# Redesigning a minibinder against an L,D-TPase catalytic domain, one substitution at a time

The target is an L,D-TPase catalytic domain-containing protein from unclassified Dietzia, and the binder is a 64-residue minibinder.

Target sequence: MDGKRAWMVDAGRVTYGPVPVTTGKPGYETTRGTHHVLRHVRHDHSRLFDSPMPYSTYFTVGGMAFHQGRLDEPSHGCVHLGRHAAAHFFDHLRVGDEVVAF

Starting binder, the first baseline: MDILIKPKGDVILRDEEDDPNVVTVAEPDGRVSAFRLDSSEPVPPSPRARRAARAELERRRRAR

Predicted starting complex, target first:
């Protein structure tokens, strides 16, 4: 997972991070480019994969979100964070904040 | 994949030609700063990165 990390930036400086992430596996890639925070769901669940998505912060209309998940395997497009980082993102990201995936 | 989250209105650029580990940020008021990804340490923005970031801010203003 070398090189997969996330940062929060405000007032021209890093305010949180880097934190490790995992992203979508081949065939289910997390979409590159600029996205916007859309909504939060504290106790979410993926019907497609029948799995919990704690501390979800959505950034695509197609259902890509930051949430707490395992960092030892790739996801199906969502961005997995450790528990503390996922809660921090949930508490501090606001609707309209921009998510830039390089 | 590296992921940065920023306020709406800020411009973030990576100058892959100079140093891909440096990110330049321009705020709507015209302030420009830069930092290294691996350390999160602030660095002076290069003149080229400063110009590019300000140009993108201006493009966004005109698109409004």
């Amino acid at each position: 997972m070398d090189g997969k990390r996330a940062w929060m930036v405000d007032a021209g400086r890093v305010t949180y991070g880097p934190v490790p992430v995992t992203t979508g596996k081949p065939g289910y890639e997390t979409t590159r480019g600029t996205h916007h925070v859309l909504r939060h769901v504290r106790h979410d669940h993926s019907r497609l994969f029948d799995s919990p998505m704690p501390y979800s912060t959505y950034f695509t209309v197609g259902g890509m979100a930051f949430h707490q998940g395992r960092l030892d395997e790739p996801s199906h497009g969502c961005v997995h964070l450790g528990r503390h980082a996922a809660a921090h993102f949930f508490d501090h990201l606001r609707v309209g904040d921009e998510v830039v995936a390089f | 994949m590296d992921i940065l989250i920023k306020p709406k209105g800020d411009v973030i650029l990576r100058d892959e030609e100079d140093d891909p580990n440096v990110v330049t940020v321009a705020e709507p008021d015209g302030r420009v700063s830069a930092f290294r990804l691996d350390s999160s340490e602030p660095v002076p923005p290069s003149p080229r990165a400063r110009r590019a970031a300000r140009a993108e801010l201006e493009r966004r203003r005109r698109a409004r």

Every structure and every outcome below was computed by a prediction model, and none has been tested at the bench.

## 1. K8E and F35H

If K8E and F35H are applied to the binder together, binding is predicted to go down sharply. The baseline stayed as it was. Binder K8, in a loop, only grazed target G96, D97 and E98, and E8 sat in the same place. Binder F35, on a strand, had rested against target V9 and V14. H35 left both, and its side chain hydrogen-bonded to the backbone of G12 while touching G12 and R13. Either change could plausibly hurt: E8 puts a negative charge near two target acids, and H35 gives up greasy contacts. The pair can't say which mattered.

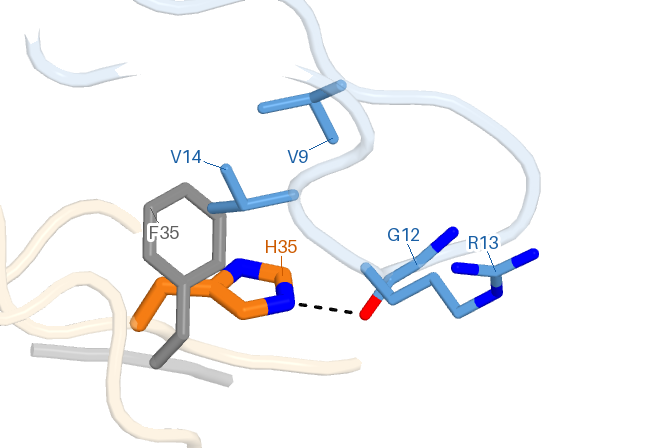
F35H, with the old side chain in gray, the new one in orange and target residues V9, G12, R13 and V14 in blue. Each close-up shows one of several predicted models, with close polar atoms joined by dashes; the text follows the consensus of the predictions, so the two can differ.

## 2. L4F and P20G

In our computational screen, L4F plus P20G was predicted to leave binding unchanged, so neither was carried forward. Binder L4 lies on the edge strand that pairs with the target, touching W7 and F102 and sharing a backbone hydrogen bond with V100. F4 kept all of that. This is probably because one large hydrophobic side chain replaced another beside two aromatic residues. Binder P20, in a loop, had no steady contact with the target, and neither did G20. A few contacts elsewhere disappeared, including the hydrogen bonds from binder L37 and S40 to target W7, without a visible cost.

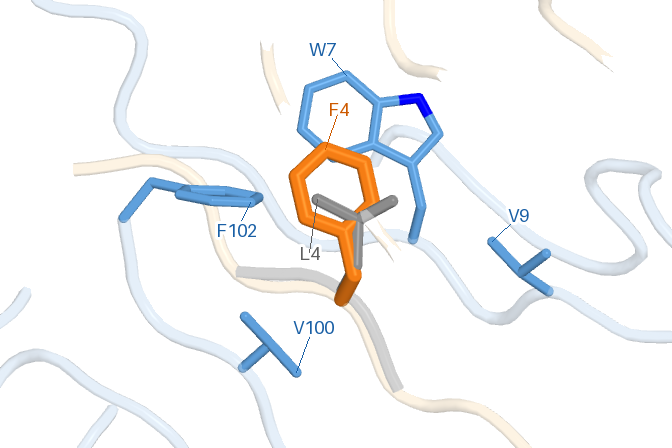
L4F beside target residues W7, V9, V100 and F102.

## 3. P7M

Predicted affinity after P7M stands far below that of the baseline, which was kept. Binder P7 sits in the loop just after the first strand, against target D10. M7 still touched D10, and binder L4 even picked up a contact with target V9. Nothing in these contacts explains so large a predicted loss.

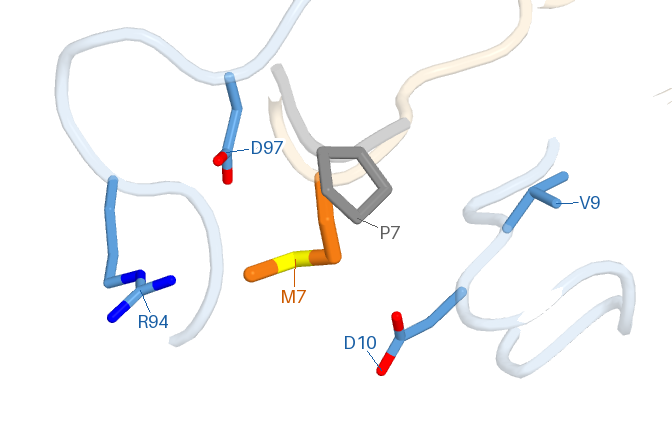
P7M near target residues V9, D10, R94 and D97.

## 4. L4F

Let's talk about L4F on its own. It isn't predicted to change binding to the target, and the baseline stayed put. F4 again held target W7 and F102 and kept the backbone hydrogen bond with V100. Around it, binder K8 gained a contact with target E98, while binder I5 lost V99 and S40 lost its hydrogen bond to W7. The likeliest reading is that this spot accepts either an aliphatic or an aromatic side chain, as long as it is hydrophobic.

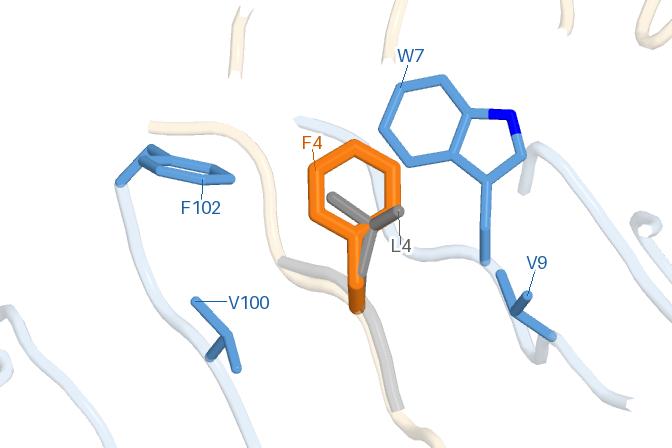
L4F as a lone substitution, with target residues W7, V9, V100 and F102.

## 5. E27I

In the E27I variant, the binder's predicted hold on the target is weaker, so the substitution was dropped. Binder E27 is on a strand, lying against target A11. I27 touched the same alanine, but it swapped a charged, polar side chain for a greasy one. Elsewhere, the binder's own D10 came close to the target's D10, setting two negative charges near each other. That repulsion may account for part of the loss.

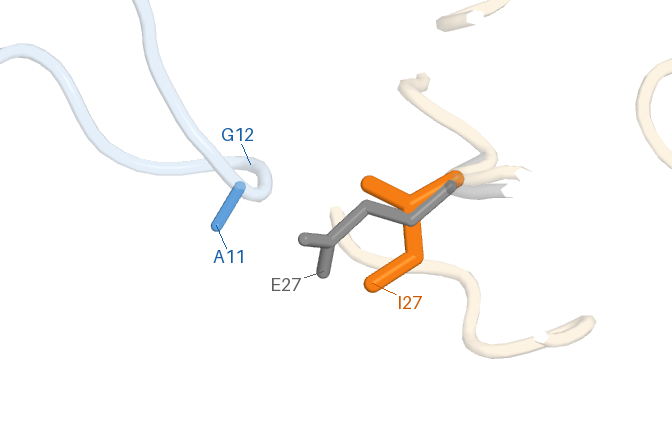
E27I next to target residues A11 and G12.

## 6. E27Q

If E27Q is applied to the binder, binding is predicted to stay flat, and the baseline was retained. Q27 also rested on target A11. It removes the negative charge of E27 but stays polar and similar in size. Set beside the weaker prediction for I27, this hints that polarity matters more here than charge.

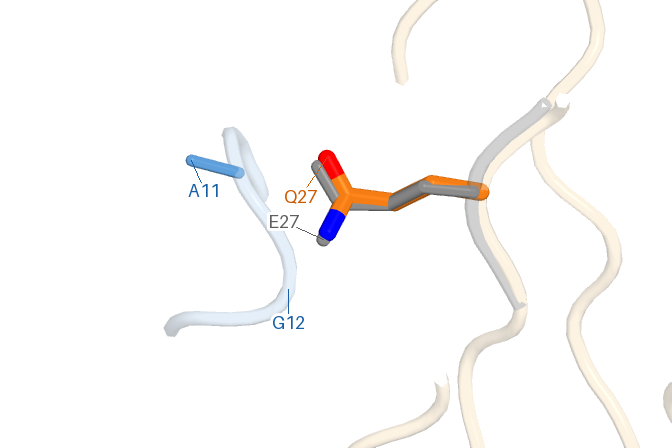
E27Q next to target residues A11 and G12.

## 7. I5R

In our computational screen, I5R was predicted to weaken binding severely, and it was rejected. Binder I5 is in the middle of the pairing strand. It shares backbone hydrogen bonds with target W7 and V9, and its side chain fills a greasy patch made by F66, F89, L93 and V99. The model could not place R5 reliably, so its new contacts are unknown. A long, charged side chain is probably a poor match for such hydrophobic surroundings.

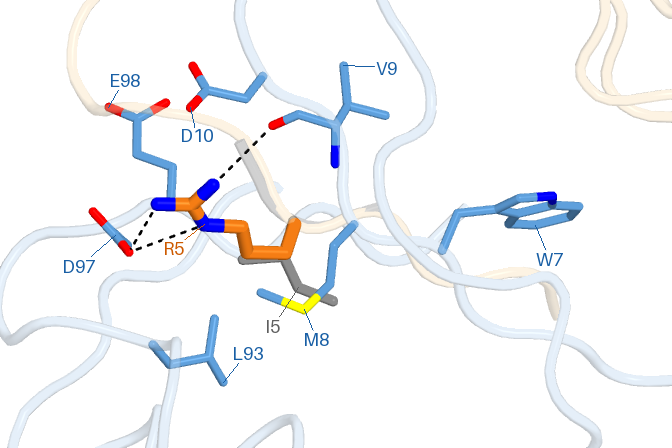
I5R with target residues W7, M8, V9, D10, L93, D97 and E98.

## 8. I5Q

Predicted affinity after I5Q stands below that of the baseline, so I5 was kept. Q5 preserved the backbone hydrogen bonds with target W7 and V9. Its side chain lost F66, F89 and V99, held on to L93, and gained M8 along with contact and a hydrogen bond to D97. The new polar bond evidently didn't make up for the lost hydrophobic contact, at least in the model. The predicted drop was smaller than for R5, which fits a neutral side chain being easier to tolerate here than a charged one.

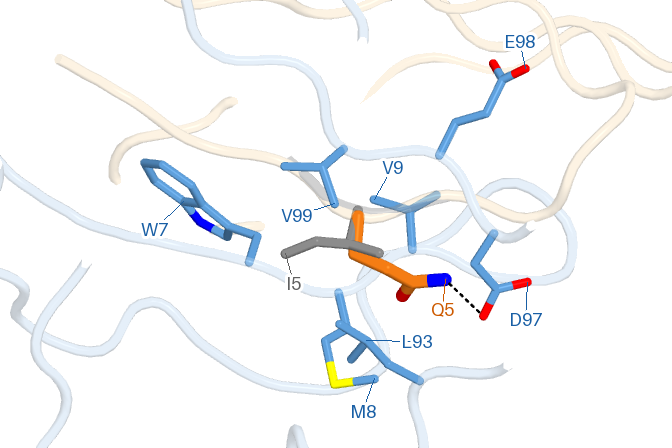
I5Q with target residues W7, M8, V9, L93, D97, E98 and V99.

## 9. D2N

Let's talk about D2N. It isn't predicted to change binding to the target, and the baseline carried on without it. Binder D2, near the start of the first strand, touched target W7 and shared a backbone hydrogen bond with F102. N2 kept both and added more: contacts with G3 and F102, and side-chain hydrogen bonds to the backbone of K4 and R5. Binder L4, meanwhile, traded W7 for V9. The richer set of contacts brought no predicted gain, and the contacts don't show why.

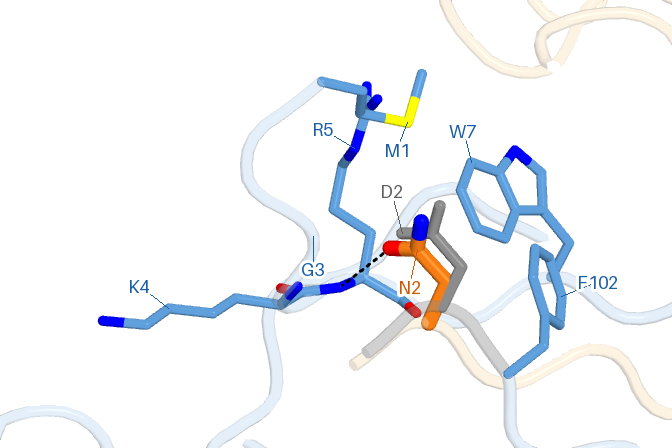
D2N among target residues M1, G3, K4, R5, W7 and F102.

## 10. K6L and D38E

In the K6L plus D38E variant, the binder's predicted hold on the target is stronger, and both substitutions entered the baseline. Binder K6, on the pairing strand, had formed a salt bridge with target E98. L6 gave that up but kept the backbone hydrogen bond with E98 and added contact with V9. Binder D38, in a loop, had no steady target contact, whereas E38 formed a salt bridge with target R5. Nearby, binder K8 reached G96, G9 made a backbone hydrogen bond to E98, and I12 met V100. Greasy contact with V9 and a new charge pair with R5 could both have helped, but the two substitutions were never separated.

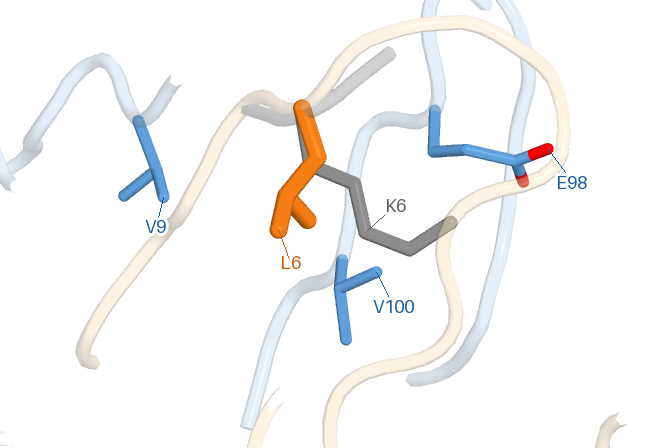
K6L with target residues V9, E98 and V100.

## 11. E16V

If E16V is applied to this new baseline, binding is predicted to go up, and V16 was carried forward. Binder position 16 is in a loop with no steady target contact, either before or after the substitution. The interface therefore offers no explanation for the gain.

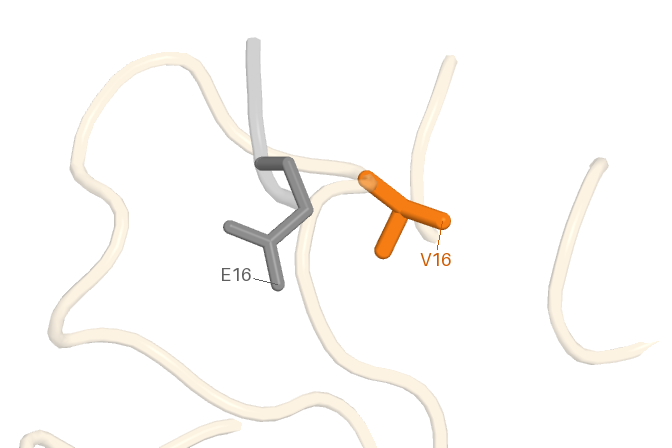
E16V, with the old binder laid onto the new pose and no target residue close enough to draw.

## 12. D2E and S33R

In our computational screen, D2E plus S33R was predicted to weaken binding, and the baseline stayed as it was. E2 kept the contact with target W7 and the backbone hydrogen bond with F102. Binder S33, on a strand, had touched target G12. R33 touched both A11 and G12 and hydrogen-bonded through its side chain to the backbone of A11. In exchange, binder V25 lost G12 and E27 lost A11. The bulk of R33 may have disturbed these neighbors, though the pair alone can't assign the blame.

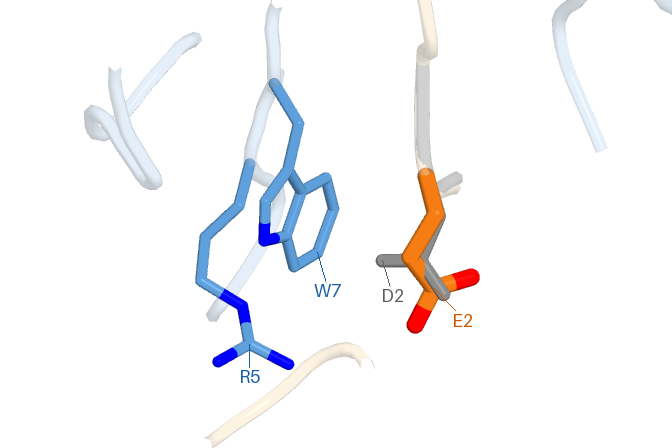
D2E with target residues R5 and W7.

## 13. S33R

Predicted affinity after S33R alone stands below that of the baseline, so S33 was kept. The contacts matched those of the previous variant: R33 gained A11 and a side-chain hydrogen bond to its backbone, while binder V25 and E27 let go of G12 and A11. S33R is therefore enough to produce a predicted loss without D2E. A much larger, charged side chain seems to crowd this small-residue stretch of the target.

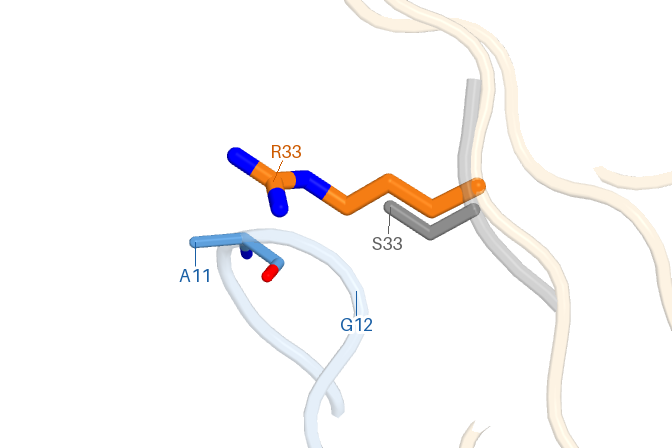
S33R beside target residues A11 and G12.

## 14. D10S

Let's talk about D10S. It is predicted to hurt binding to the target badly, and it went no further. Binder D10, in a loop, only brushed target E98, and S10 did the same. Losing a negative charge beside an acid might have been expected to help, so the direct contact doesn't explain the result. The changes lay elsewhere: binder D2 lost W7, L4 lost F102 and V25 lost G12, while L4 gained V9, I5 gained M8 and K8 gained a backbone hydrogen bond to D97.

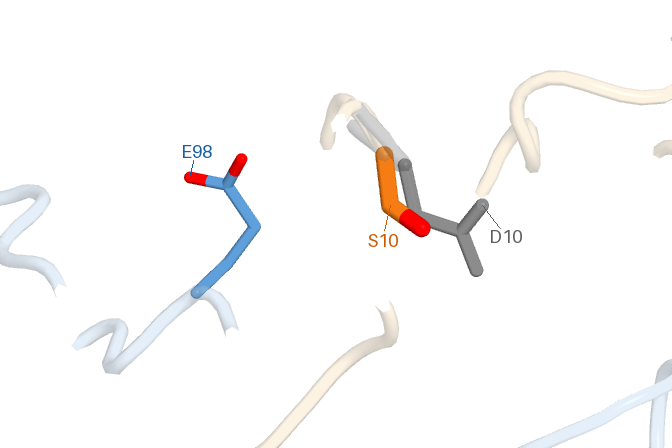
D10S near target residue E98.

## 15. L4F and S33R

In the L4F plus S33R variant, the binder's predicted hold on the target is unchanged, and the baseline was kept. F4 preserved the contacts with target W7 and F102 and the backbone hydrogen bond with V100. R33 touched G12, hydrogen-bonded to the backbone of A11 and came near R13, another positive charge. Binder V25 gained V9. Since S33R alone was predicted to be worse, F4 may offset some of its cost, but the contacts don't show how.

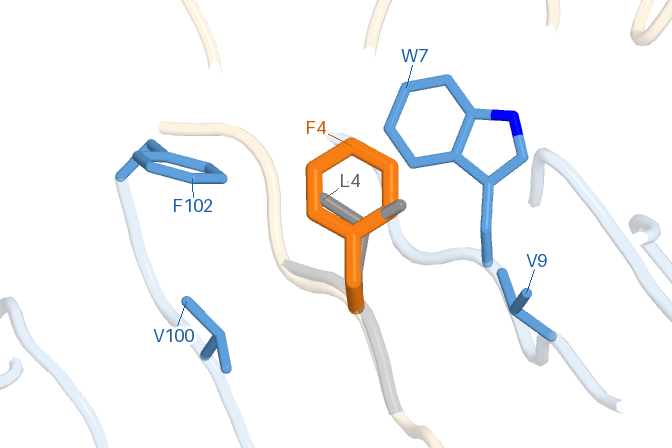
L4F, from the variant that also carries S33R, with target residues W7, V9, V100 and F102.

## 16. L4F

If L4F is applied by itself to the improved baseline, binding is predicted to stay flat, so L4 remained. F4 once more kept target W7, F102 and the backbone hydrogen bond with V100. The likely reason is the same as before: both side chains are large and hydrophobic, and both suit this aromatic neighborhood.

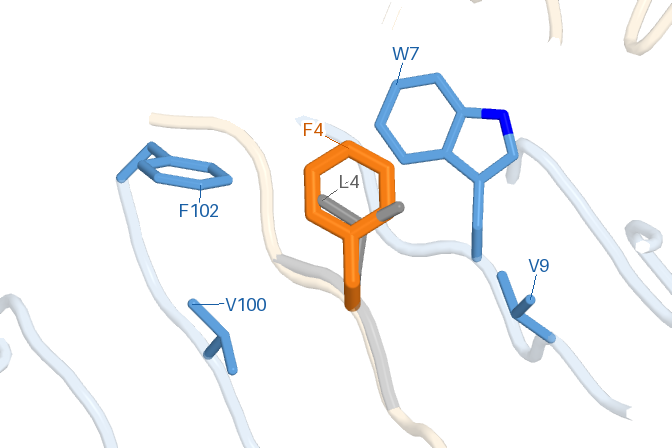
L4F in the later baseline, with target residues W7, V9, V100 and F102.

## The final design

The best design overall is the baseline with K6L, D38E and E16V, predicted to bind far better than the starting binder.

Final binder: MDILILPKGDVILRDVEDDPNVVTVAEPDGRVSAFRLESSEPVPPSPRARRAARAELERRRRAR

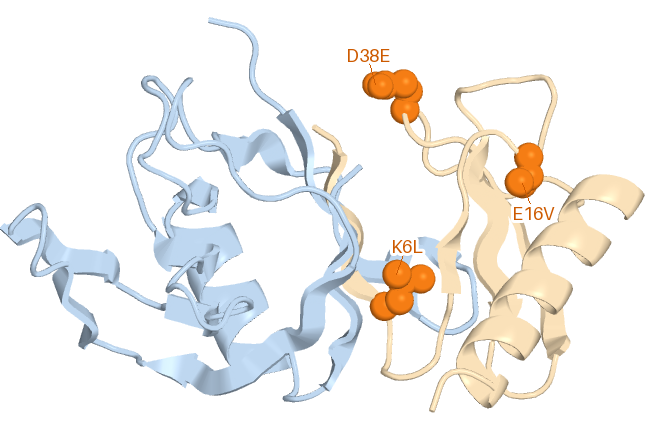
The whole final complex, with the target in pale blue, the binder in pale orange and the side chains that differ from the start as orange spheres.

## What this target wants from a binder

The predictions favor a binder whose first strand, residues 2 to 6, pairs with the target's backbone and points hydrophobic side chains at its greasy surface. Position 5 looks the most demanding: isoleucine suits the patch of F66, F89, L93 and V99, while glutamine cost binding and arginine cost far more. Position 4 needs a large hydrophobic side chain, with leucine and phenylalanine predicted equal. Leucine at position 6 looks favorable beside V9, but it was only tested together with D38E, and the salt bridge from E38 to R5 does not appear in the final model.

Around target A11 and G12, the predictions favor a small serine at position 33 and a polar side chain at 27. Arginine at 33 was costly unless F4 came with it, and isoleucine at 27 was also worse. F35 is best left alone with V9 and V14, though F35H was only tried alongside K8E. Adding negative charge near D97 and E98 is a sensible thing to avoid, but that pair doesn't prove it.

P7 and D10 are also best kept, since both substitutions there were predicted to be very costly for reasons the contacts don't reveal. The gain from E16V, away from the interface, is just as unexplained. Extra contacts are not a reliable guide either: D2N added several, and its predicted binding didn't move.